# Mutating a nanobody against a DUF1934 protein

The target, a DUF1934 domain-containing protein from Bacillota: MRKDVQVSVLGILNAGGGPEAILTRTTGICSPQGGGCQVSYWELDEHGNVTDNRLFLSQTEIRLDRSGAISGSFRFMPGERTKALYRTPFGEIGFLAETESCTMEADGNGLEARLEYRLYEGGRLFSQNILSVRIKEDGMAGPVLDHTTRRNHI

The starting binder, a nanobody: QVQLVESGGGLVQAGGSLRLSCAASGRIGGMLVMGWFRQAPGKERDIVAAIFNAGGRTYYADSVKGRFTISRDNAKNTVYLQMNSLKPEDTAVYYCNAIAQGGGPLSWAQSWGQGTQVTVSS

Structure prediction before any mutation:
């Protein structure tokens, strides 16, 4: 059954300058699949360009497909090294992701996933990353009306 | 968010040289690629050159190969475009562009400078 959900993503990344935290809040549609959840959501930049995201969260892997001005796919599985290719206005950029941990907990009120991984470009460590994703069904208390947050994503 | 400031544009006679600079500031961790686009009046914005994080790999549009050189000063977070043997056809607004990692694995931020005018007279 497809459901409207609140999506919260907290990313902590370190690309050599120390850790930085970035919080994103938006809404999306969750479709249950095989012990996980596929969440579709859109992002708009300040120029009105749309990025489509499909995020699959499960206990064994996390996948994200992104389509827009910068397009690509990542697959994160514990104990695996996976390749990803991004299309950008400058051409293609290749990454290798090394997943340190991937966990997911679900209850009657939502889902929380946590991912730790290292990202490599050209054989060199590019960044160390911790990702926390929370998916909550929209409640009866009414919608979240934070248009500024949705419009001013990082 | 990455902020980009271009400089070095101006008026130059054909055959001359100019050096453009693009200084990056703000949240510059996780920079993947920086480069230059240009837009002539009535035309689309076209890629000119790029310098990638991995191994300093570069790309040049065919129209500028052998005449333009892109380089990077990591200490200053600045990218340069050395433009030699300039032609009237190189007249355009030159825009710096950068792509850096955002908060998640597929959260990438693209930033554009405001542009700098290059005019090559006959």
């Amino acid at each position: 059954m497809r459901k409207d959900v609140q999506v919260s993503v907290l990313g902590i990344l370190n690309a050599g300058g120390g850790p930085e935290a970035i919080l994103t809040r938006t809404t999306g549609i969750c479709s249950p699949q095989g012990g996980g959840c596929q969440v579709s959501y859109w992002e708009l930049d300040e120029h009105g360009n749309v990025t489509d995201n499909r995020l699959f969260l499960s206990q064994t892997e996390i996948r994200l497909d992104r389509s827009g001005a910068i397009s690509g796919s990542f697959r994160f599985m514990p104990g695996e090294r996976t390749k990803a290719l991004y299309r950008t206005p400058f051409g293609e950029i290749g990454f290798l992701a090394e997943t340190e941990s991937c966990t997911m907990e679900a209850d009657g009120n939502g889902l929380e996933a946590r991912l730790e991984y290292r990202l490599y470009e050209g054989g060199r460590l590019f960044s160390q990353n911790i990702l926390s994703v929370r998916i909550k069904e929209d409640g009866m208390a009414g919608p979240v009306l934070d248009h500024t947050t949705r419009r001013n994503h990082i | 968010q990455v902020q980009l400031v271009e400089s070095g544009g101006g008026l130059v006679q054909a055959g001359g040289s100019l050096r453009l600079s693009c200084a990056a500031s703000g949240r510059i961790g996780g920079m993947l690629v920086m480069g230059w686009f240009r837009q002539a009046p009535g035309k689309e914005r076209d890629i000119v050159a790029a310098i990638f994080n991995a191994g300093g790999r570069t790309y040049y549009a065919d129209s500028v190969k052998g005449r333009f050189t892109i380089s990077r000063d990591n200490a200053k977070n600045t990218v340069y475009l050395q433009m030699n043997s300039l032609k009237p056809e190189d007249t355009a607004v030159y825009y710096c562009n950068a792509i850096a990692q955002g908060g998640g694995p597929l959260s990438w931020a693209q930033s554009w400078g405001q542009g700098t005018q290059v005019t090559v007279s006959s």

The target's site consists of largely hydrophobic strands and neighboring loops, with charged residues such as Glu20, Arg66 and Glu121. The binder's CDR3 lays Pro105, Leu106 and Trp108 against the strands, while its framework and CDRs surround the target's Phe90. Numbering is sequential along each chain, not an antibody scheme.

Every structure and outcome here is computed, not measured in a lab. Each variant is built on and compared with the template, the best design so far.

## G102S/L106Y

How does G102S/L106Y rate: helpful, harmful or neutral?

Prediction: Neutral. In CDR3, Ser102 adds a hydrogen bond to the target's Glu20, and Tyr106 bonds to the target's backbone at Leu64, Asp65 and Phe74. The binder's Trp108 loses the target's Phe95 and Phe126, which may offset those gains. The template stays.

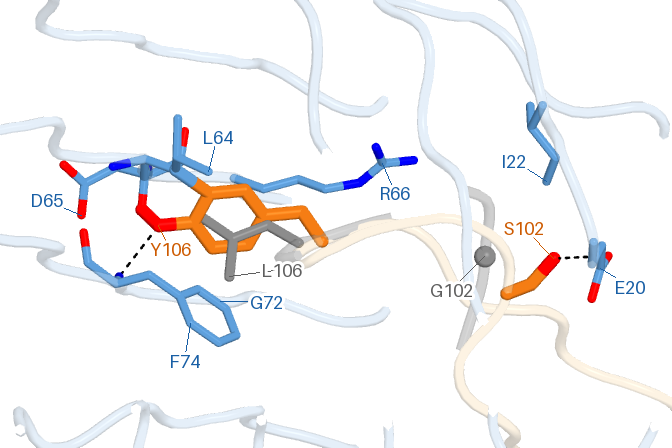
L106Y and G102S near the target's Glu20, Leu64, Asp65 and Phe74, with old side chains gray, new ones orange and target residues blue. Only one of the repeated predictions is pictured each time, with dashes for its possible hydrogen bonds; the text counts only contacts that most of the models share.

## V33I/G102M

Does the binder bind better with V33I/G102M?

Prediction: No, worse. In CDR1, Ile33 extends valine's contact with the target's Phe90 to Thr88 and Ile93, and Met102 reaches the target's Ile22. The binder's Trp108 loses the target's Phe126, but it does so in the neutral G102S/L106Y too, leaving the decline unexplained.

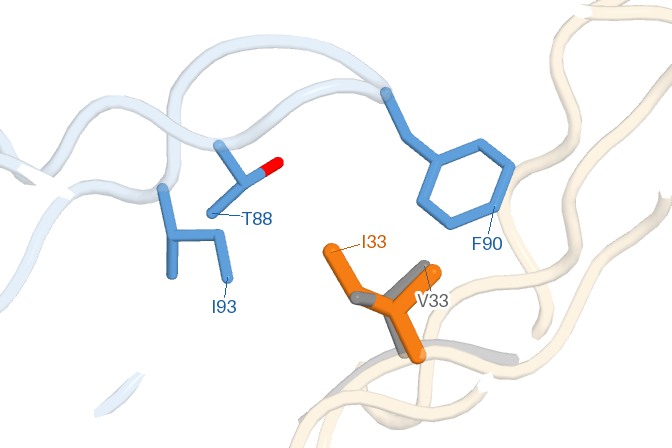
V33I beside the target's Thr88, Phe90 and Ile93.

## G29I/N97Y/G102M

Does G29I/N97Y/G102M affect binding?

Prediction: It doesn't appear to. Ile29 gives CDR1 contacts with the target's Leu13, Glu20 and Ile22, and CDR3's Tyr97 adds the target's Pro89 to Phe90. Met102 finds no lasting partner. The binder's Phe52 and Ile99 both lose Phe90, so contact seems to be traded more than gained.

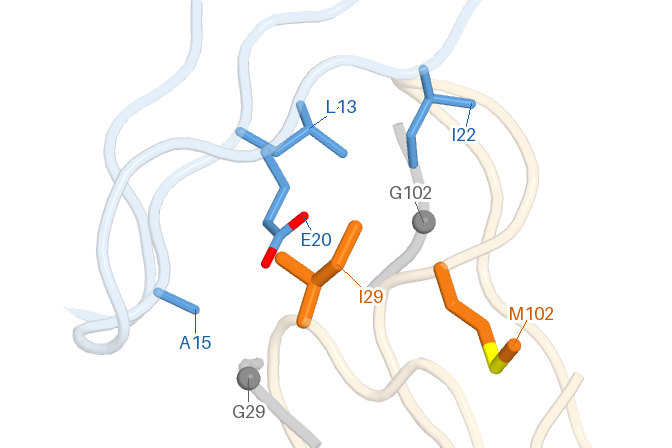
G29I and G102M near the target's Leu13, Glu20 and Ile22.

## N53Y/I99P/S107R

Does N53Y/I99P/S107R help, hurt or do neither?

Prediction: It hurts badly. In CDR2, Tyr53 gives up asparagine's hydrogen bond to the target's Glu121. Pro99 keeps the target's Phe90 but drops Ile70 and Thr88. Arg107 forms a salt bridge with the target's Glu43, yet sits near its Arg66. Charge repulsion and proline's constraint on CDR3 are both plausible causes.

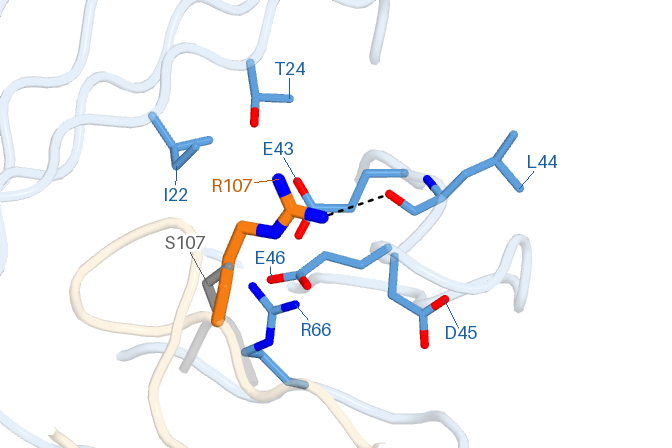
S107R among the target's Glu43, Leu44 and Arg66.

## L32M/N53Y

Is binding stronger with L32M/N53Y?

Prediction: No, about the same. In CDR1, Met32 keeps leucine's contacts with the target's Ile93 and Phe95 but not Phe126, and Tyr53 again has no stable partner. The binder repositions, and its Arg57 forms a salt bridge with the target's Glu121, perhaps standing in for Asn53's hydrogen bond.

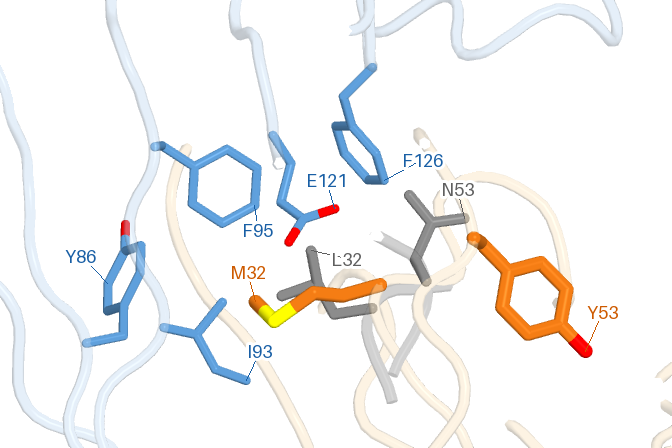
L32M and N53Y near the target's Ile93, Phe95, Glu121 and Phe126.

## G35V/G102V/P105W

Does G35V/G102V/P105W make a difference to binding?

Prediction: It seems to: binding weakens. Trp105 reaches far beyond proline's contact with the target's Leu131, meeting Leu55, Ile62 and Phe76 and hydrogen-bonding to Tyr117. Val102 holds nothing consistently. CDR1's Val35 meets the target's Phe90 while the binder's Val33 and Ala50 lose it, suggesting crowding around that ring.

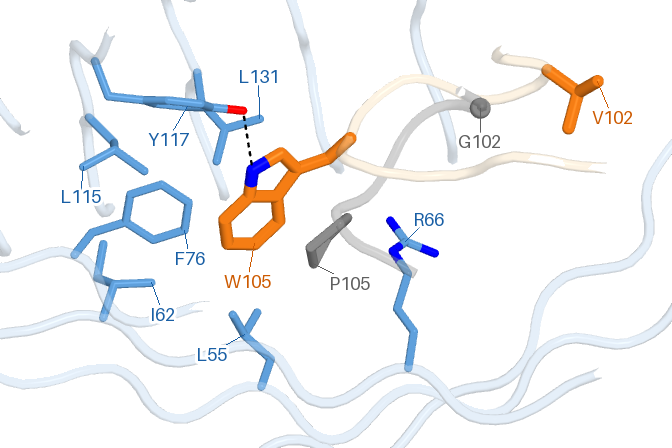
P105W and G102V with the target's Leu55, Phe76, Tyr117 and Leu131, the old binder overlaid on the new pose.

## R27V/M31E/W108Q

Is R27V/M31E/W108Q helpful, harmful or neutral?

Prediction: Harmful. In CDR1, Val27 cannot keep arginine's salt bridge with the target's Glu20, and Glu31, like methionine, only grazes the target's Phe126. Gln108 retains the target's Ile70 but loses Tyr86, Phe95, Leu119, Phe126 and the backbone hydrogen bond to Arg66. A smaller, polar side chain probably covers this hydrophobic patch poorly, though the lost salt bridge may also matter.

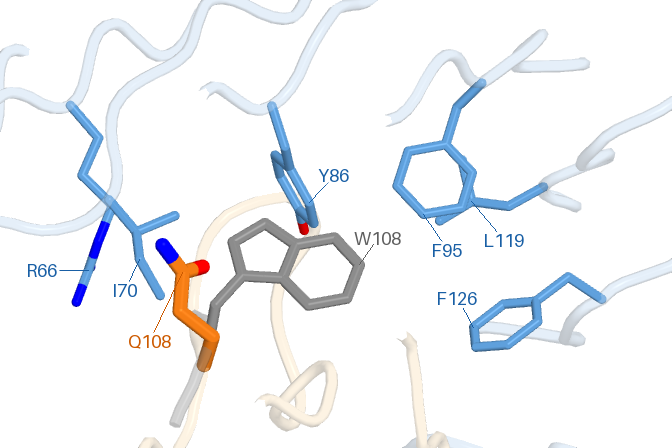
W108Q among the target's Ile70, Tyr86, Phe95, Leu119 and Phe126.

## G29R/L32K/N53S

Does G29R/L32K/N53S improve binding?

Prediction: No, it worsens it. Arg29 and Lys32 form salt bridges with the target's Glu20 and Glu121, respectively, while Ser53 loses the hydrogen bond to Glu121. Lys32 still lies against the target's Ile93, Phe95 and Phe126, where shielding a charge from water may cost more than the salt bridge returns.

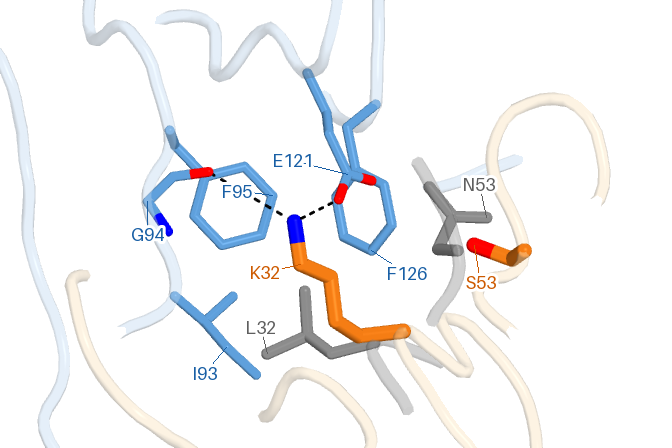
L32K and N53S near the target's Ile93, Phe95, Glu121 and Phe126.

## G30A/I99S

Is binding affected by G30A/I99S?

Prediction: Apparently not. CDR1's Ala30, like glycine, only brushes the target. Ser99 keeps the target's Thr88 but loses Ile70 and Phe90. New contacts from the binder's Val33 and Gln110, to the target's Thr88 and Pro89, may compensate.

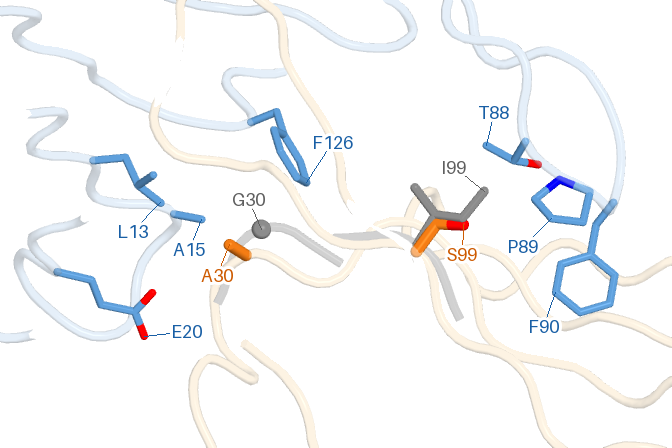
I99S and G30A with the target's Leu13, Ala15, Thr88 and Phe90.

## G30E/F52K/I99A

How does G30E/F52K/I99A rate: a help, a harm or neither?

Prediction: A large harm. Glu30 gains a hydrogen bond to the target's Ser127, but Ala99 loses nearly all contact and the binder shifts. CDR2's Lys52 exchanges phenylalanine's contacts with the target's Phe90 and Ile93 for a salt bridge to Glu121. Since serine is tolerated at 99, the lost ring is a likelier suspect, though it is not isolated.

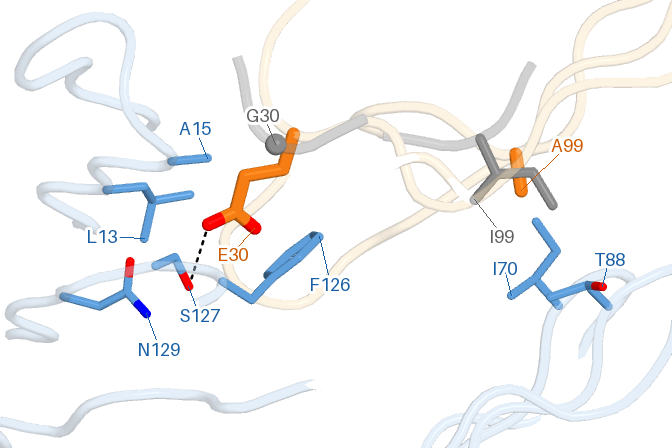
G30E and I99A with the target's Leu13, Ile70, Thr88 and Ser127.

## G30F/G35R/L106R

Does the binder hold the target better with G30F/G35R/L106R?

Prediction: No, far worse. The complex cannot be modelled reliably, so there are no new contacts to read. In the template, Gly35 lies near the target's Phe90, and Leu106 rests against its Leu64, Phe74 and Tyr86. A long, charged arginine plausibly suits neither spot, and Phe30 adds further bulk.

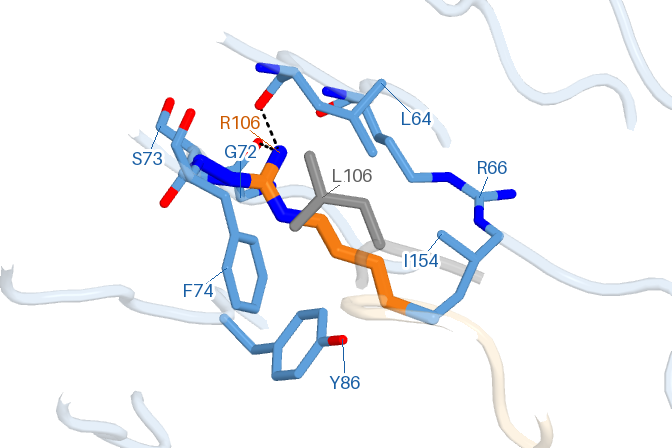
L106R with the target's Leu64, Arg66, Phe74 and Tyr86.

## F52P/G104A

Does F52P/G104A change binding?

Prediction: It seems to, for the worse. Pro52 loses the target's Phe90 and Ile93, again hinting that the ring is useful. As the binder moves, CDR3's Ala104 skims the target's Ile22, Thr24 and Glu43, whereas glycine lies near Tyr117 and Leu131.

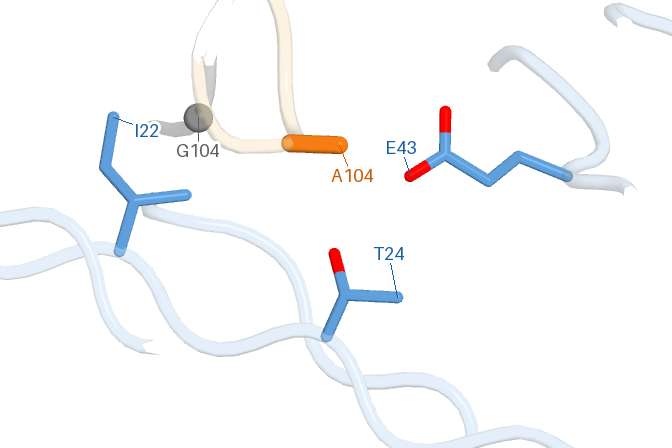
G104A near the target's Ile22, Thr24 and Glu43, the old binder overlaid on the new pose.

## N53L/G104A

Does N53L/G104A help, hurt or leave binding alone?

Prediction: It helps, and this variant becomes the template. Leu53 drops the hydrogen bond to the target's Glu121, and Ala104 makes only glancing contact. The binder resettles, pairing its Arg57 with Glu121 and bringing Gln101 and Pro105 to the target's Ile22 and Val9. The same contacts appear in the neutral L32M/N53Y, so they don't fully explain the gain.

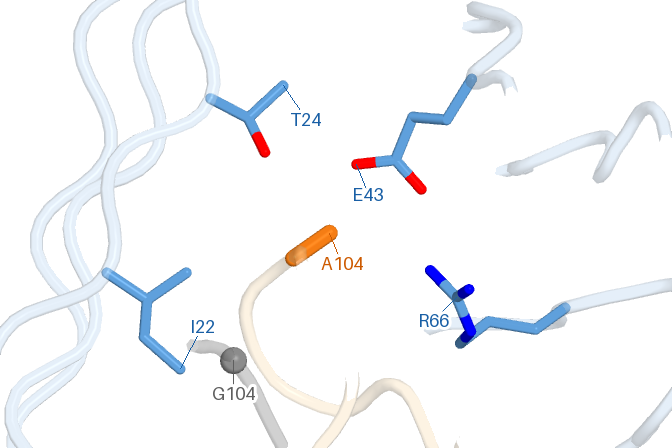
G104A near the target's Ile22, Thr24, Glu43 and Arg66, the old binder overlaid on the new pose.

## L32M/A54H

Is binding better with L32M/A54H?

Prediction: No, far worse. Met32 keeps its hydrophobic partners but loses the target's Glu121. CDR2's His54 reaches the target's Phe126, where alanine only skirts Glu121 and Arg124. The binder shifts, losing the new Ile22 and Val9 contacts. L32M appears earlier in a neutral variant, so histidine's bulk is suspect, although the template differs.

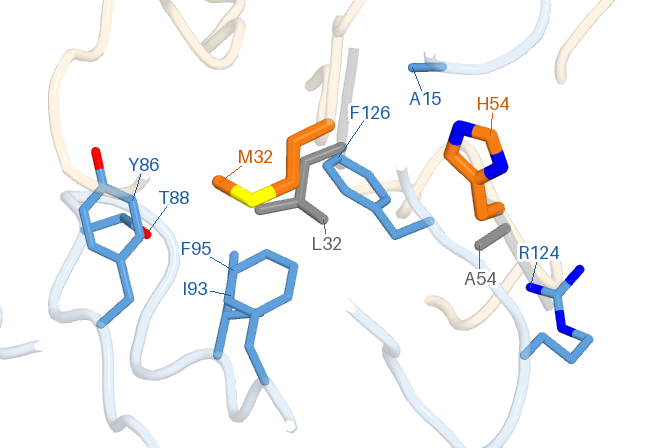
L32M and A54H near the target's Ile93, Phe95, Arg124 and Phe126.

## G29D/A104G/L106G

Does G29D/A104G/L106G affect binding?

Prediction: It seems to: binding improves greatly, making this variant the template. Asp29 sits near the target's like-charged Glu20, and position 104 returns to glycine. Gly106 gives up leucine's contacts with the target's Leu64, Phe74, Phe76 and Tyr117 but keeps a backbone hydrogen bond to Tyr86. The binder's Gln101 regains the target's Phe126 and Ser127, and Ile99 regains Thr88. The glycines may let CDR3 settle with less strain, but no mutation can be credited alone.

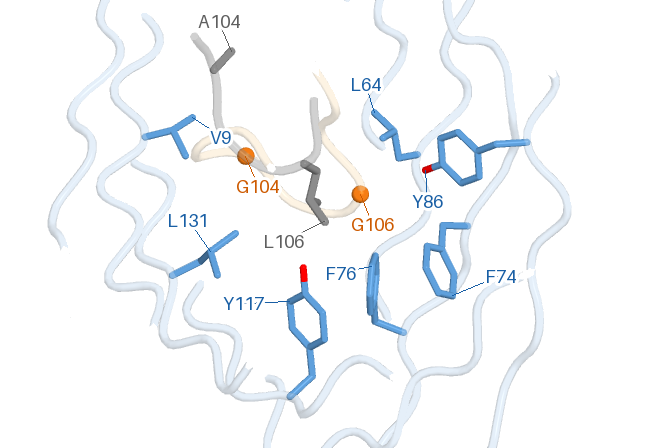
L106G and A104G with the target's Leu64, Phe74, Tyr86 and Tyr117.

## A50V/F52M/G103S

Is A50V/F52M/G103S a help, a harm or neutral?

Prediction: A large harm, so the template stands. In CDR2, Val50 keeps the target's Phe90, and Met52 keeps its Ile93 and Glu121. CDR3's Ser103 adds a hydrogen bond to the target's Thr24, while the binder's Pro105 loses the target's Ile62. Such small contact changes don't explain the drop; losing the ring's shape or glycine's flexibility might.

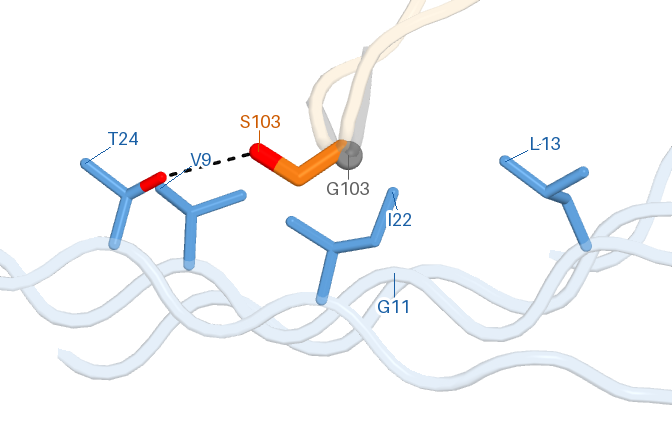
G103S near the target's Leu13, Ile22 and Thr24.

## What this target wants

The best design carries G29D/N53L/L106G and is predicted to bind far better than the start, with a confidently modelled interface.

Its sequence: QVQLVESGGGLVQAGGSLRLSCAASGRIDGMLVMGWFRQAPGKERDIVAAIFLAGGRTYYADSVKGRFTISRDNAKNTVYLQMNSLKPEDTAVYYCNAIAQGGGPGSWAQSWGQGTQVTVSS

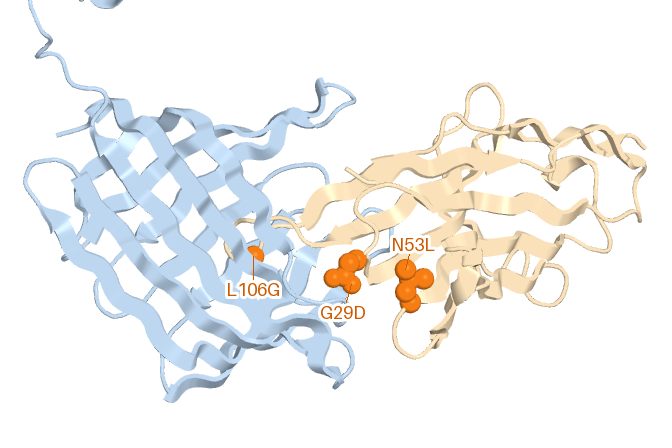
The final complex, with the target pale blue, the binder pale orange and side chains that differ from the start as orange spheres.

The predictions favor hydrophobic coverage of the target's strands. The binder's Trp108 spans the target's Ile70, Tyr86, Phe95, Leu119 and Phe126, and Pro105 meets Leu55, Ile62, Phe76 and Leu131. Leu32 and Phe52 cover the target's Ile93, and every variant replacing Phe52 fares worse. The binder's Val33, Phe37, Ile47, Ala50, Asn97 and Ile99 surround the target's Phe90, where extra bulk brings no predicted gain.

The favored polar contacts join the binder's Arg27 to the target's Glu20, Arg57 to Glu121, and Gln101 to Ser127 and Asn129. Position 53 needs no hydrogen bond. The best design has glycine at 102, 103, 104 and 106, suggesting that this stretch of CDR3 benefits from compactness and flexibility.

The predictions argue against larger side chains at 35, charges against hydrophobic patches, and removing the rings at 52 or 108. These lessons are inferred from combined mutations, in which added contact often brings no improvement in predicted binding.